# Side-chain swaps in a nanobody designed against a PucR helix-turn-helix domain

The target was a PucR C-terminal helix-turn-helix domain-containing protein from Actinomycetes.

Target sequence: MRLTSRCPHGATSFEDLGVIRVLDTGDGGAKLRRFVRDWLGPLLDYDTHNRSHLVRTLSHHLDCGGNYDHTAAALVIHRSTLRYRLQRIREISGLDLAEAGNRLNLHVATRAWRILDGPQGRT

Starting nanobody (both chains numbered sequentially): QVQLVESGGGLVQPGGSLRLSCAASGSIYLYAIRGWYRQAPGKQRELVAHIRTGIVLKYADSVKGRFTISRDNAKNTVYLQMNSLKPEDTAVYYCNEKVVIYPDDPYPPGGVINSWGQGTQVTVSS

Structure prediction before any mutation:
């Protein structure tokens, strides 16, 4: 699946940053996949089981710098739906999204997830 | 369901250390949130620390820098290392597991399961 939505006001490309290359240690992506599982695992499990899109929602929210209106617009959903999904994300992950360290790690994890779930990861 | 068995409580002097263990058995979920709560006499139960596989989620402010939560995934055991103990740490310490239940899981109906151990007493007194 290709993630083509962009946040008009919060667009920052982590693929242009060296962080993903630093996390790719030549182990076939094993450490990167473990990082993604550690941070997103419960959300990925939930999305698979429920055919939901919490990880995609989180990814857009972080790309939009936490702006609800920009995120809701990017996802083409009502702001109340976004608030509900973010509450589910907090409950399922156990993570406090007000904590800047958690937001940073989740942002890196969602970008890594996009790369690992890209065209090569879909075969 | 998961069964949680705590150990390691006891009587200790101020400034001392204890290590609590919580072994899980039964229905183990990889991404369950595990941790510790405590309840002192006459007080409400309060969170001490939570951990998930790979990530420490939270410490209560009152224990930061003194307590360390850790997890041995091979043994399905969560530890609480308690250092620099104070009389106000005196409480019954409960192991907890929180699991999000998928909506089509027939039991329990969608939501969250909390499972609790029986508790272990920690007493810090001179």
């Amino acid at each position: 699946m290709r993630l083509t939505s962009r946040c008009p006001h919060g667009a920052t490309s982590f693929e242009d940053l060296g962080v993903i290359r630093v996390l790719d240690t030549g182990d076939g992506g094993a450490k990167l996949r473990r990082f993604v599982r550690d941070w997103l695992g419960p959300l990925l499990d939930y999305d698979t089981h429920n055919r939901s899109h919490l990880v995609r929602t989180l990814s857009h929210h972080l790309d939009c710098g936490g702006n609800y209106d920009h995120t809701a617009a990017a996802l083409v959903i009502h702001r109340s739906t976004l608030r509900y999904r973010l509450q589910r994300i907090r409950e399922i992950s156990g993570l406090d999204l007000a904590e800047a360290g958690n937001r940073l790690n989740l942002h890196v994890a969602t970008r890594a997830w996009r790369i690992l779930d890209g065209p090569q990861g879909r075969t | 369901q998961v069964q949680l068995v705590e150990s390691g409580g006891g009587l200790v002097q101020p400034g001392g250390s204890l290590r609590l263990s919580c072994a899980a058995s039964g229905s183990i979920y990889l991404y369950a949130i595990r941790g510790w709560y405590r309840q002192a006499p006459g007080k409400q139960r309060e969170l001490v620390a939570h951990i998930r596989t790979g990530i420490v989620l939270k410490y209560a402010d009152s224990v930061k820098g003194r307590f360390t939560i850790s997890r041995d995934n091979a043994k399905n055991t969560v530890y609480l290392q308690m250092n620099s103990l104070k009389p106000e740490d005196t409480a019954v310490y409960y192991c907890n597991e929180k699991v999000v239940i998928y909506p089509d899981d027939p039991y329990p109906p969608g939501g969250v399961i909390n499972s609790w151990g029986q508790g272990t007493q920690v007493t810090v007194s001179s």

All structures and binding outcomes described here were predicted by computer, not measured.

1. The first mutant combined Y29K in CDR1 with G54Y in CDR2. Binder Y29 had hydrogen-bonded to target D45, and G54 had grazed target D38. Placed in the parent (the best design so far), the swaps shifted predicted binding unfavorably. The mutant could not be positioned reliably, so neither swap could be singled out.

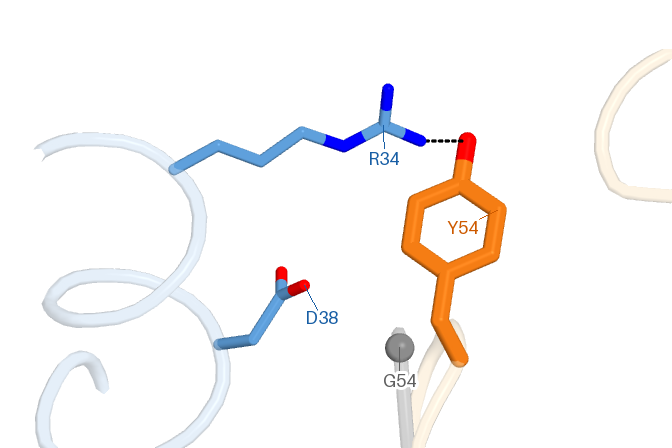
G54Y near target R34 and D38, with the old side chain gray, the new one orange and target residues blue. Dashes in these pictures mark polar contacts in a single prediction; the text follows the consensus of the predictions, so the two can differ.

2. Y29H, K98I and Y102G came next. Binder Y29 and Y102 had both hydrogen-bonded to target D45, Y102 had also rested on target Y46, and K98 had made no lasting contact. Engineered into the parent, the swaps loosened modelled binding. H29 and I98 had no stable partner, and G102 only brushed target Y46 and N50. Losing the tyrosines probably outweighed a new contact between binder I33 and target G94.

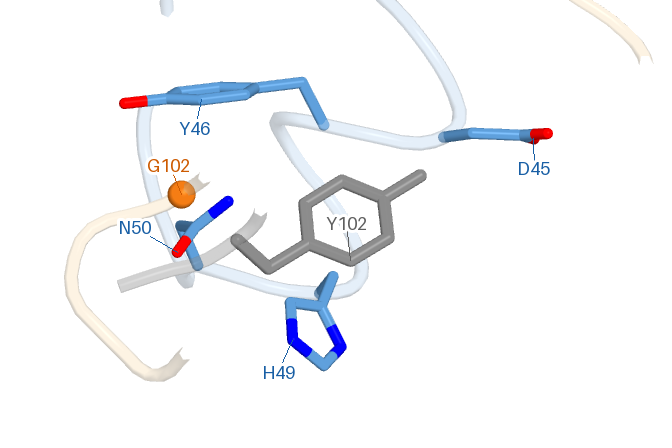
Y102G with target D45, Y46, H49 and N50.

3. L30R replaced a CDR1 leucine that had no consistent contact with the target. Against the parent, this mutant won on predicted affinity and was carried forward. The contacts did not explain the gain: R30 lay near target R37, a like charge, and binder Y102 lost its hydrogen bond to target D45.

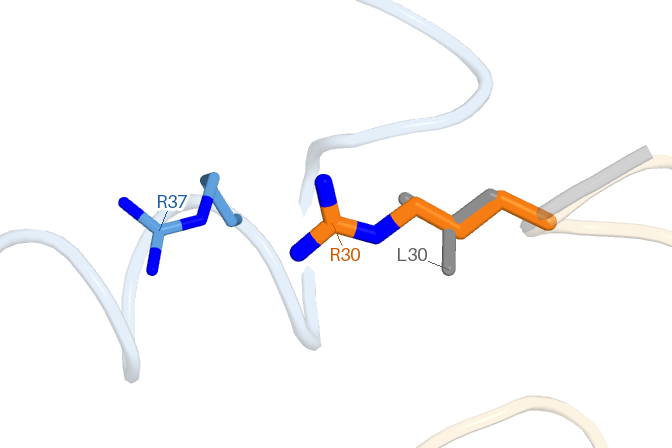
L30R beside target R37.

4. Y31F, I55L and Y102N were made together. Binder Y31 had lain against target G41, P42 and D45, I55 against D38 and W39, and Y102 against Y46 and H49. The swaps left predicted affinity about as it was, and the parent stayed. F31 kept the tyrosine's partners and added target R37, L55 met target W39 and L95, and N102 hydrogen-bonded to target N50. The first two swaps preserved side-chain character, while the new polar bond may have offset the ring lost at 102.

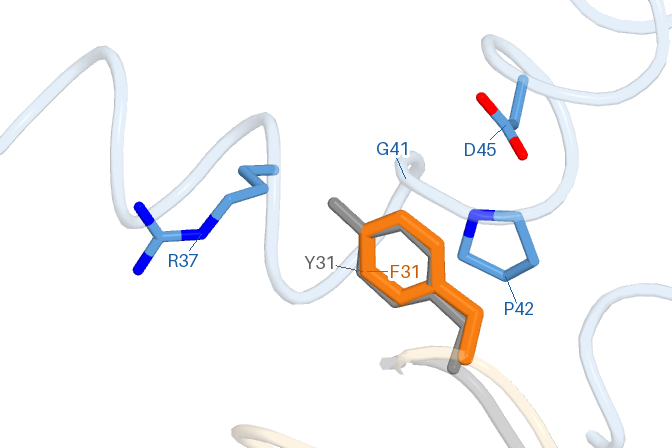
Y31F with target R37, G41, P42 and D45.

5. Y102F and P108G both fell in CDR3, where Y102 had leaned on target Y46 and H49 and P108 had lacked a steady partner. They made the nanobody a tighter predicted binder, and both were kept. F102 retained the same contacts, and the G108 backbone hydrogen-bonded to target Y84. Binder P106 gained a backbone hydrogen bond to target Y46 and contact with N50, while binder Y107 reached target S52. Replacing rigid proline with glycine may have let the loop settle, although the swaps were not tested separately.

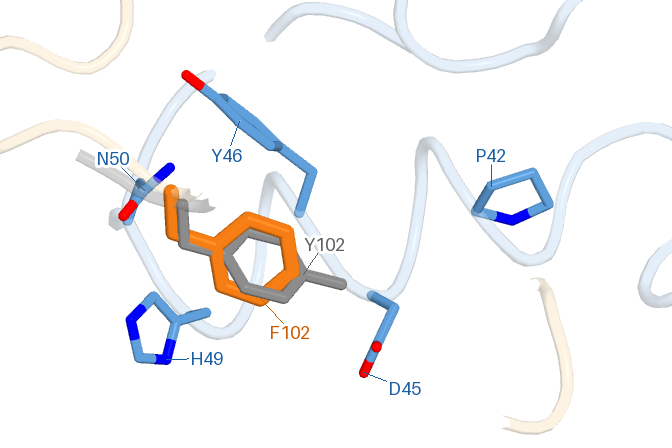
Y102F with target P42, D45, Y46, H49 and N50.

6. T53S removed a methyl group from a CDR2 residue that had only skimmed target D38. Placed in the parent, it left computed binding roughly where it was and was not adopted. Serine touched D38 just as lightly, suggesting that the methyl contributed little.

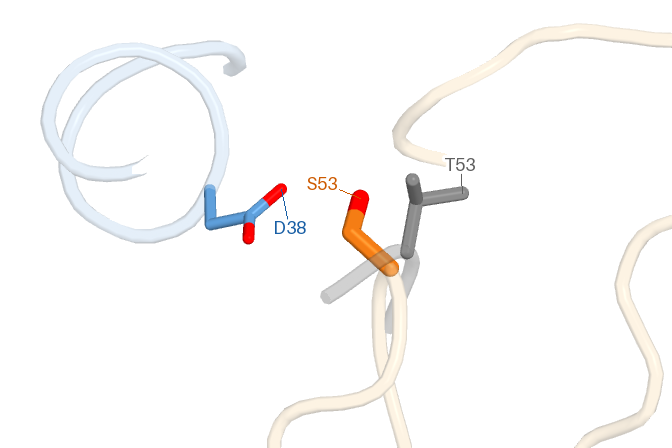
T53S beside target D38.

7. I55H altered the isoleucine nestled against target D38 and W39. Engineered into the parent, it greatly loosened predicted binding. Histidine kept W39 but not D38. Binder R52 lost its hydrogen bond to the target D38 backbone and gained one to that of I92, while binder L57 left target G94 and P103 left target Y46. A flat, polar ring probably fitted poorly where a branched hydrocarbon had sat, unsettling its neighbors.

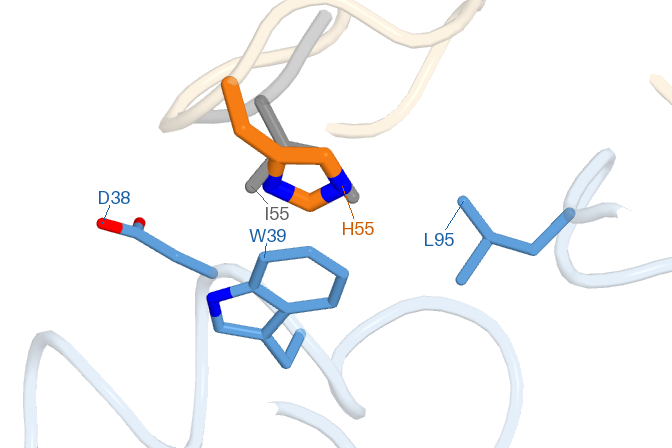
I55H with target D38, W39 and L95.

8. The next mutant carried G54S, I55V and F102Y. Binder G54 had brushed target D38, I55 had contacted D38 and W39, and F102 had covered Y46 and H49. It roughly tied with the parent on predicted affinity and was set aside. Binder S54 and T53 hydrogen-bonded to target D38, V55 kept the isoleucine's partners, and Y102 bonded to the target P42 backbone. However, binder P103 left target Y46 and G108 lost its bond to target Y84, so gains and losses may have cancelled.

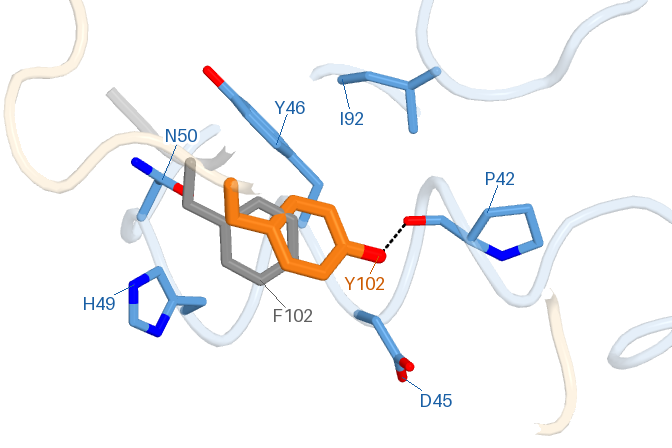
F102Y with target P42, D45, Y46, H49, N50 and I92.

9. T53S returned alongside P109R and G110L. The old residues had made only glancing contacts, with target D38, Y84 and R88 respectively. The set improved predicted affinity and gave the new parent. L110 settled against target R88, E91 and I92, S53 lay against D38, and R109 found no lasting partner. Binder P106 gained a backbone hydrogen bond to target Y84, though binder V100, P103 and Y107 gave up some packing. Leucine plausibly helped by covering I92 and the hydrocarbon stems of the charged residues, but no mutant isolated that gain.

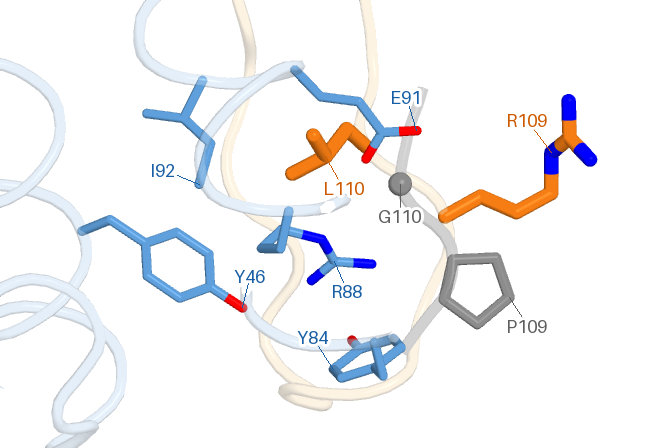
G110L and P109R with target Y46, Y84, R88, E91 and I92.

10. Y107D exchanged a ring resting on target Y84 for a short acid. The nanobody was predicted to be neither appreciably tighter nor looser, and the parent was retained. D107 scarcely reached Y84, and binder P106 lost its backbone bond to target Y46. Those contacts appeared to be dispensable.

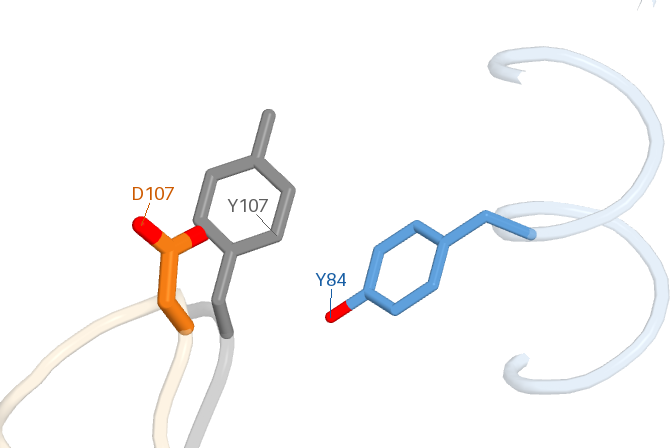
Y107D beside target Y84.

11. L110Y enlarged the residue seated on target R88, E91 and I92. Placed in the parent, it shifted modelled binding unfavorably. Tyrosine held only R88, and backbone hydrogen bonds vanished from binder P103 to target N50 and from binder P106 to target Y46 and Y84. The longer, stiffer side chain probably displaced the loop.

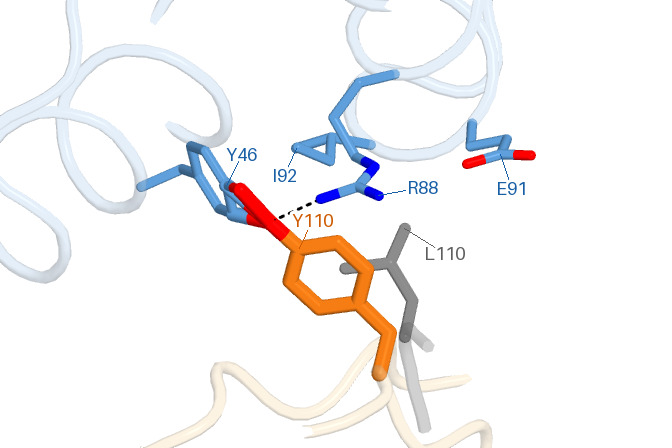
L110Y with target Y46, R88, E91 and I92.

12. R52K and L57V were paired in CDR2. Binder R52 had hydrogen-bonded to the backbones of target D38 and S93 and lain against P42, while L57 had rested on target G94 and L95. Together the swaps sharply loosened predicted binding. K52 bonded to the G94 backbone instead, and V57 lost steady contact, although binder V56 moved onto target W39 and L95. Lysine kept the charge but probably could not bridge separate carbonyls as arginine's broad guanidinium did, and valine may have been too short. Either could have caused the loss.

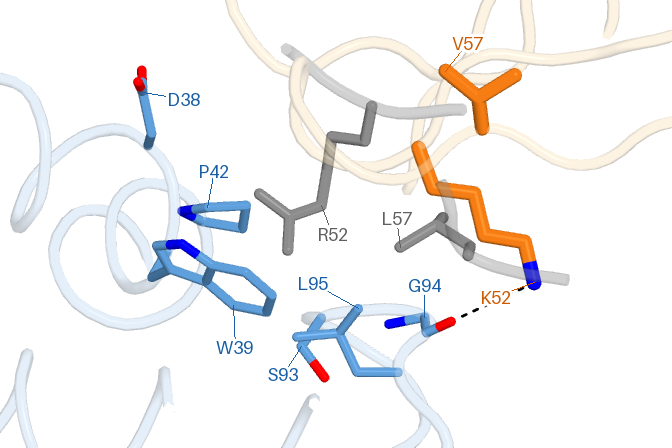
R52K and L57V with target D38, W39, P42, S93, G94 and L95.

13. I55G removed the side chain that met target D38 and W39. Against the parent, the mutant lost heavily on predicted affinity. Glycine made no stable contact, and binder V56 took up target W39. Binder Y31 slipped from target D45, and R52 from target P42. Hydrophobic bulk at 55 thus seemed to hold the surrounding interface in register.

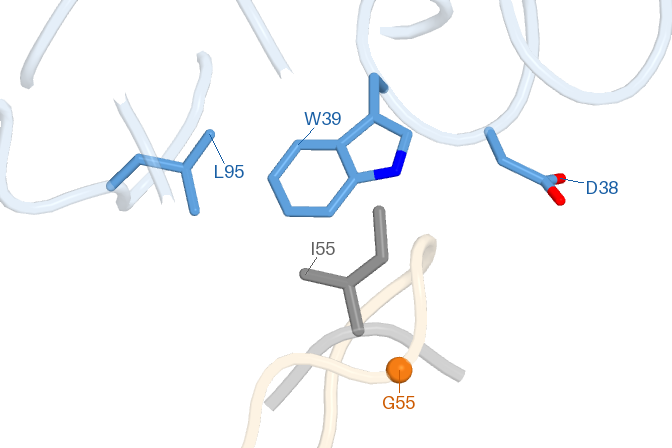
I55G with target D38, W39 and L95.

14. L57D put an acid in place of the leucine lying on the target loop at G94 and L95. It greatly weakened computed affinity. Aspartate made only faint contact with either residue. A carboxylate is costly to strip of water and was probably a poor match for this nonpolar patch, with target D96 nearby as a possible source of repulsion.

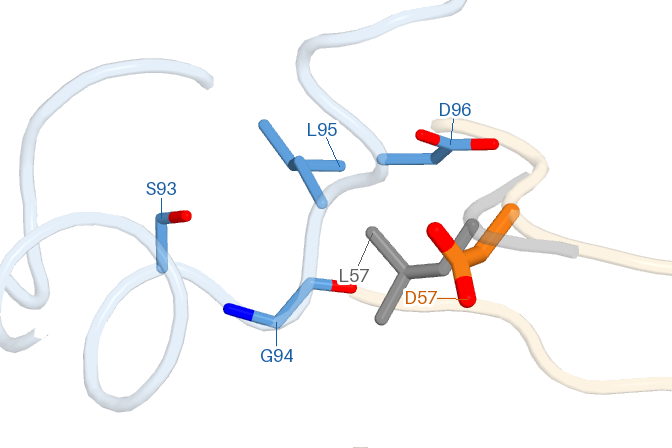
L57D with target S93, G94, L95 and D96.

15. Y29L, S53L and P103R spanned the three CDRs. Binder Y29 had hydrogen-bonded to target D45, S53 had sat against target D38, and the P103 backbone had bonded to target N50. The swaps made the nanobody a far looser predicted binder. No dependable binding mode emerged, leaving the cause unresolved, although a leucine side chain could not have supplied the bond to D45.

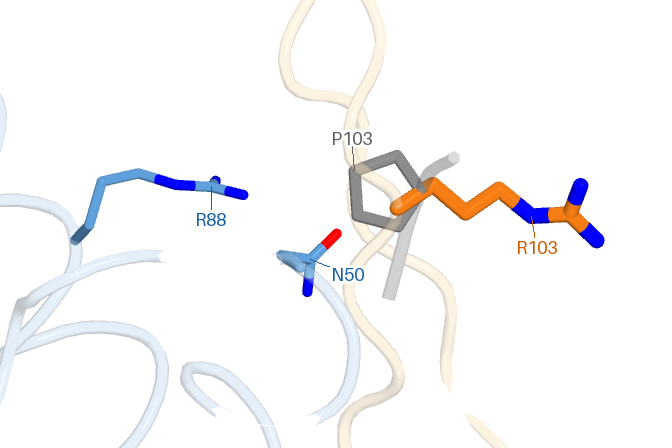
P103R with target N50 and R88.

16. R52K was combined with I55V and L110W. Binder R52 had engaged target D38, P42 and S93, I55 had met D38 and W39, and L110 had covered R88, E91 and I92. Placed in the parent, the swaps shifted predicted binding very unfavorably, and the mutant's placement was uncertain. Valine at 55 had been tolerated in mutant 8, so the lysine and bulky tryptophan were the likelier causes.

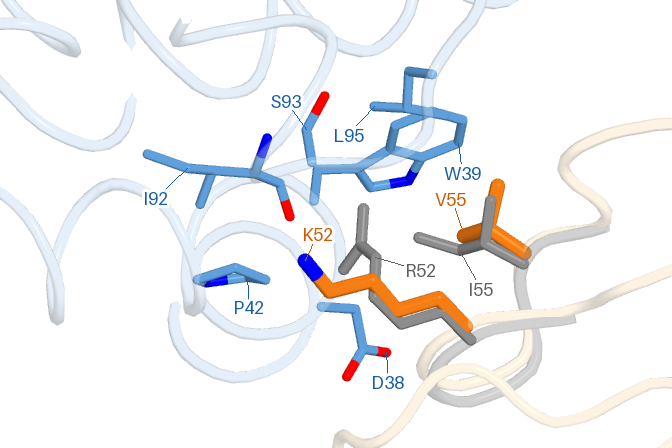
R52K and I55V, laid onto the parent's pose, with target D38, W39, P42, I92, S93 and L95.

The best design was mutant 9, which had accumulated L30R, T53S, Y102F, P108G, P109R and G110L. Its predicted binding was far better than that of the starting nanobody, and its interface was modelled with moderate confidence.

Final sequence: QVQLVESGGGLVQPGGSLRLSCAASGSIYRYAIRGWYRQAPGKQRELVAHIRSGIVLKYADSVKGRFTISRDNAKNTVYLQMNSLKPEDTAVYYCNEKVVIFPDDPYGRLGVINSWGQGTQVTVSS

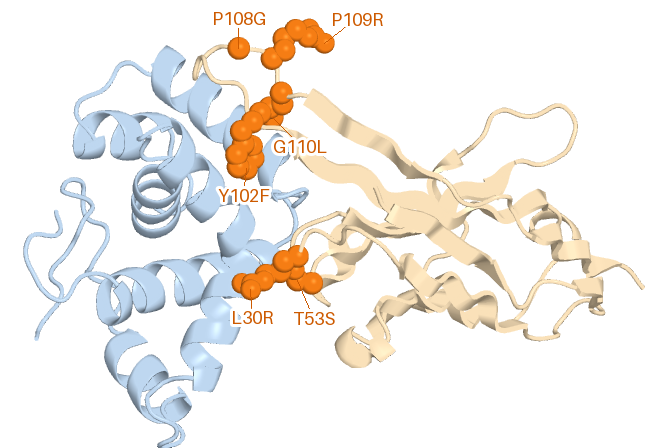
The final complex, with the target pale blue, the binder pale orange and side chains that differ from the start as orange spheres.

Against this target, the predictions favored a CDR2 with arginine at 52 to bridge the target D38 and S93 backbones, a branched aliphatic residue at 55 against target W39, and leucine at 57 on target G94 and L95. The clearest things to avoid were histidine or glycine at 55 and aspartate at 57. Lysine at 52 was also disfavored, though tested only in combination.

In CDR1, they favored an aromatic ring at 31 over target G41 and P42, tyrosine at 29 bonded to target D45 (also replaced only in combination), and, for unexplained reasons, arginine at 30. In CDR3, they favored leucine over a large aromatic at 110, against target R88, E91 and I92, and a loop whose backbone could reach target Y46, N50, Y84 and R88. Phenylalanine at 102 suited target Y46 and H49, though tyrosine and asparagine were tolerated alongside other swaps, and position 107 did not need its ring.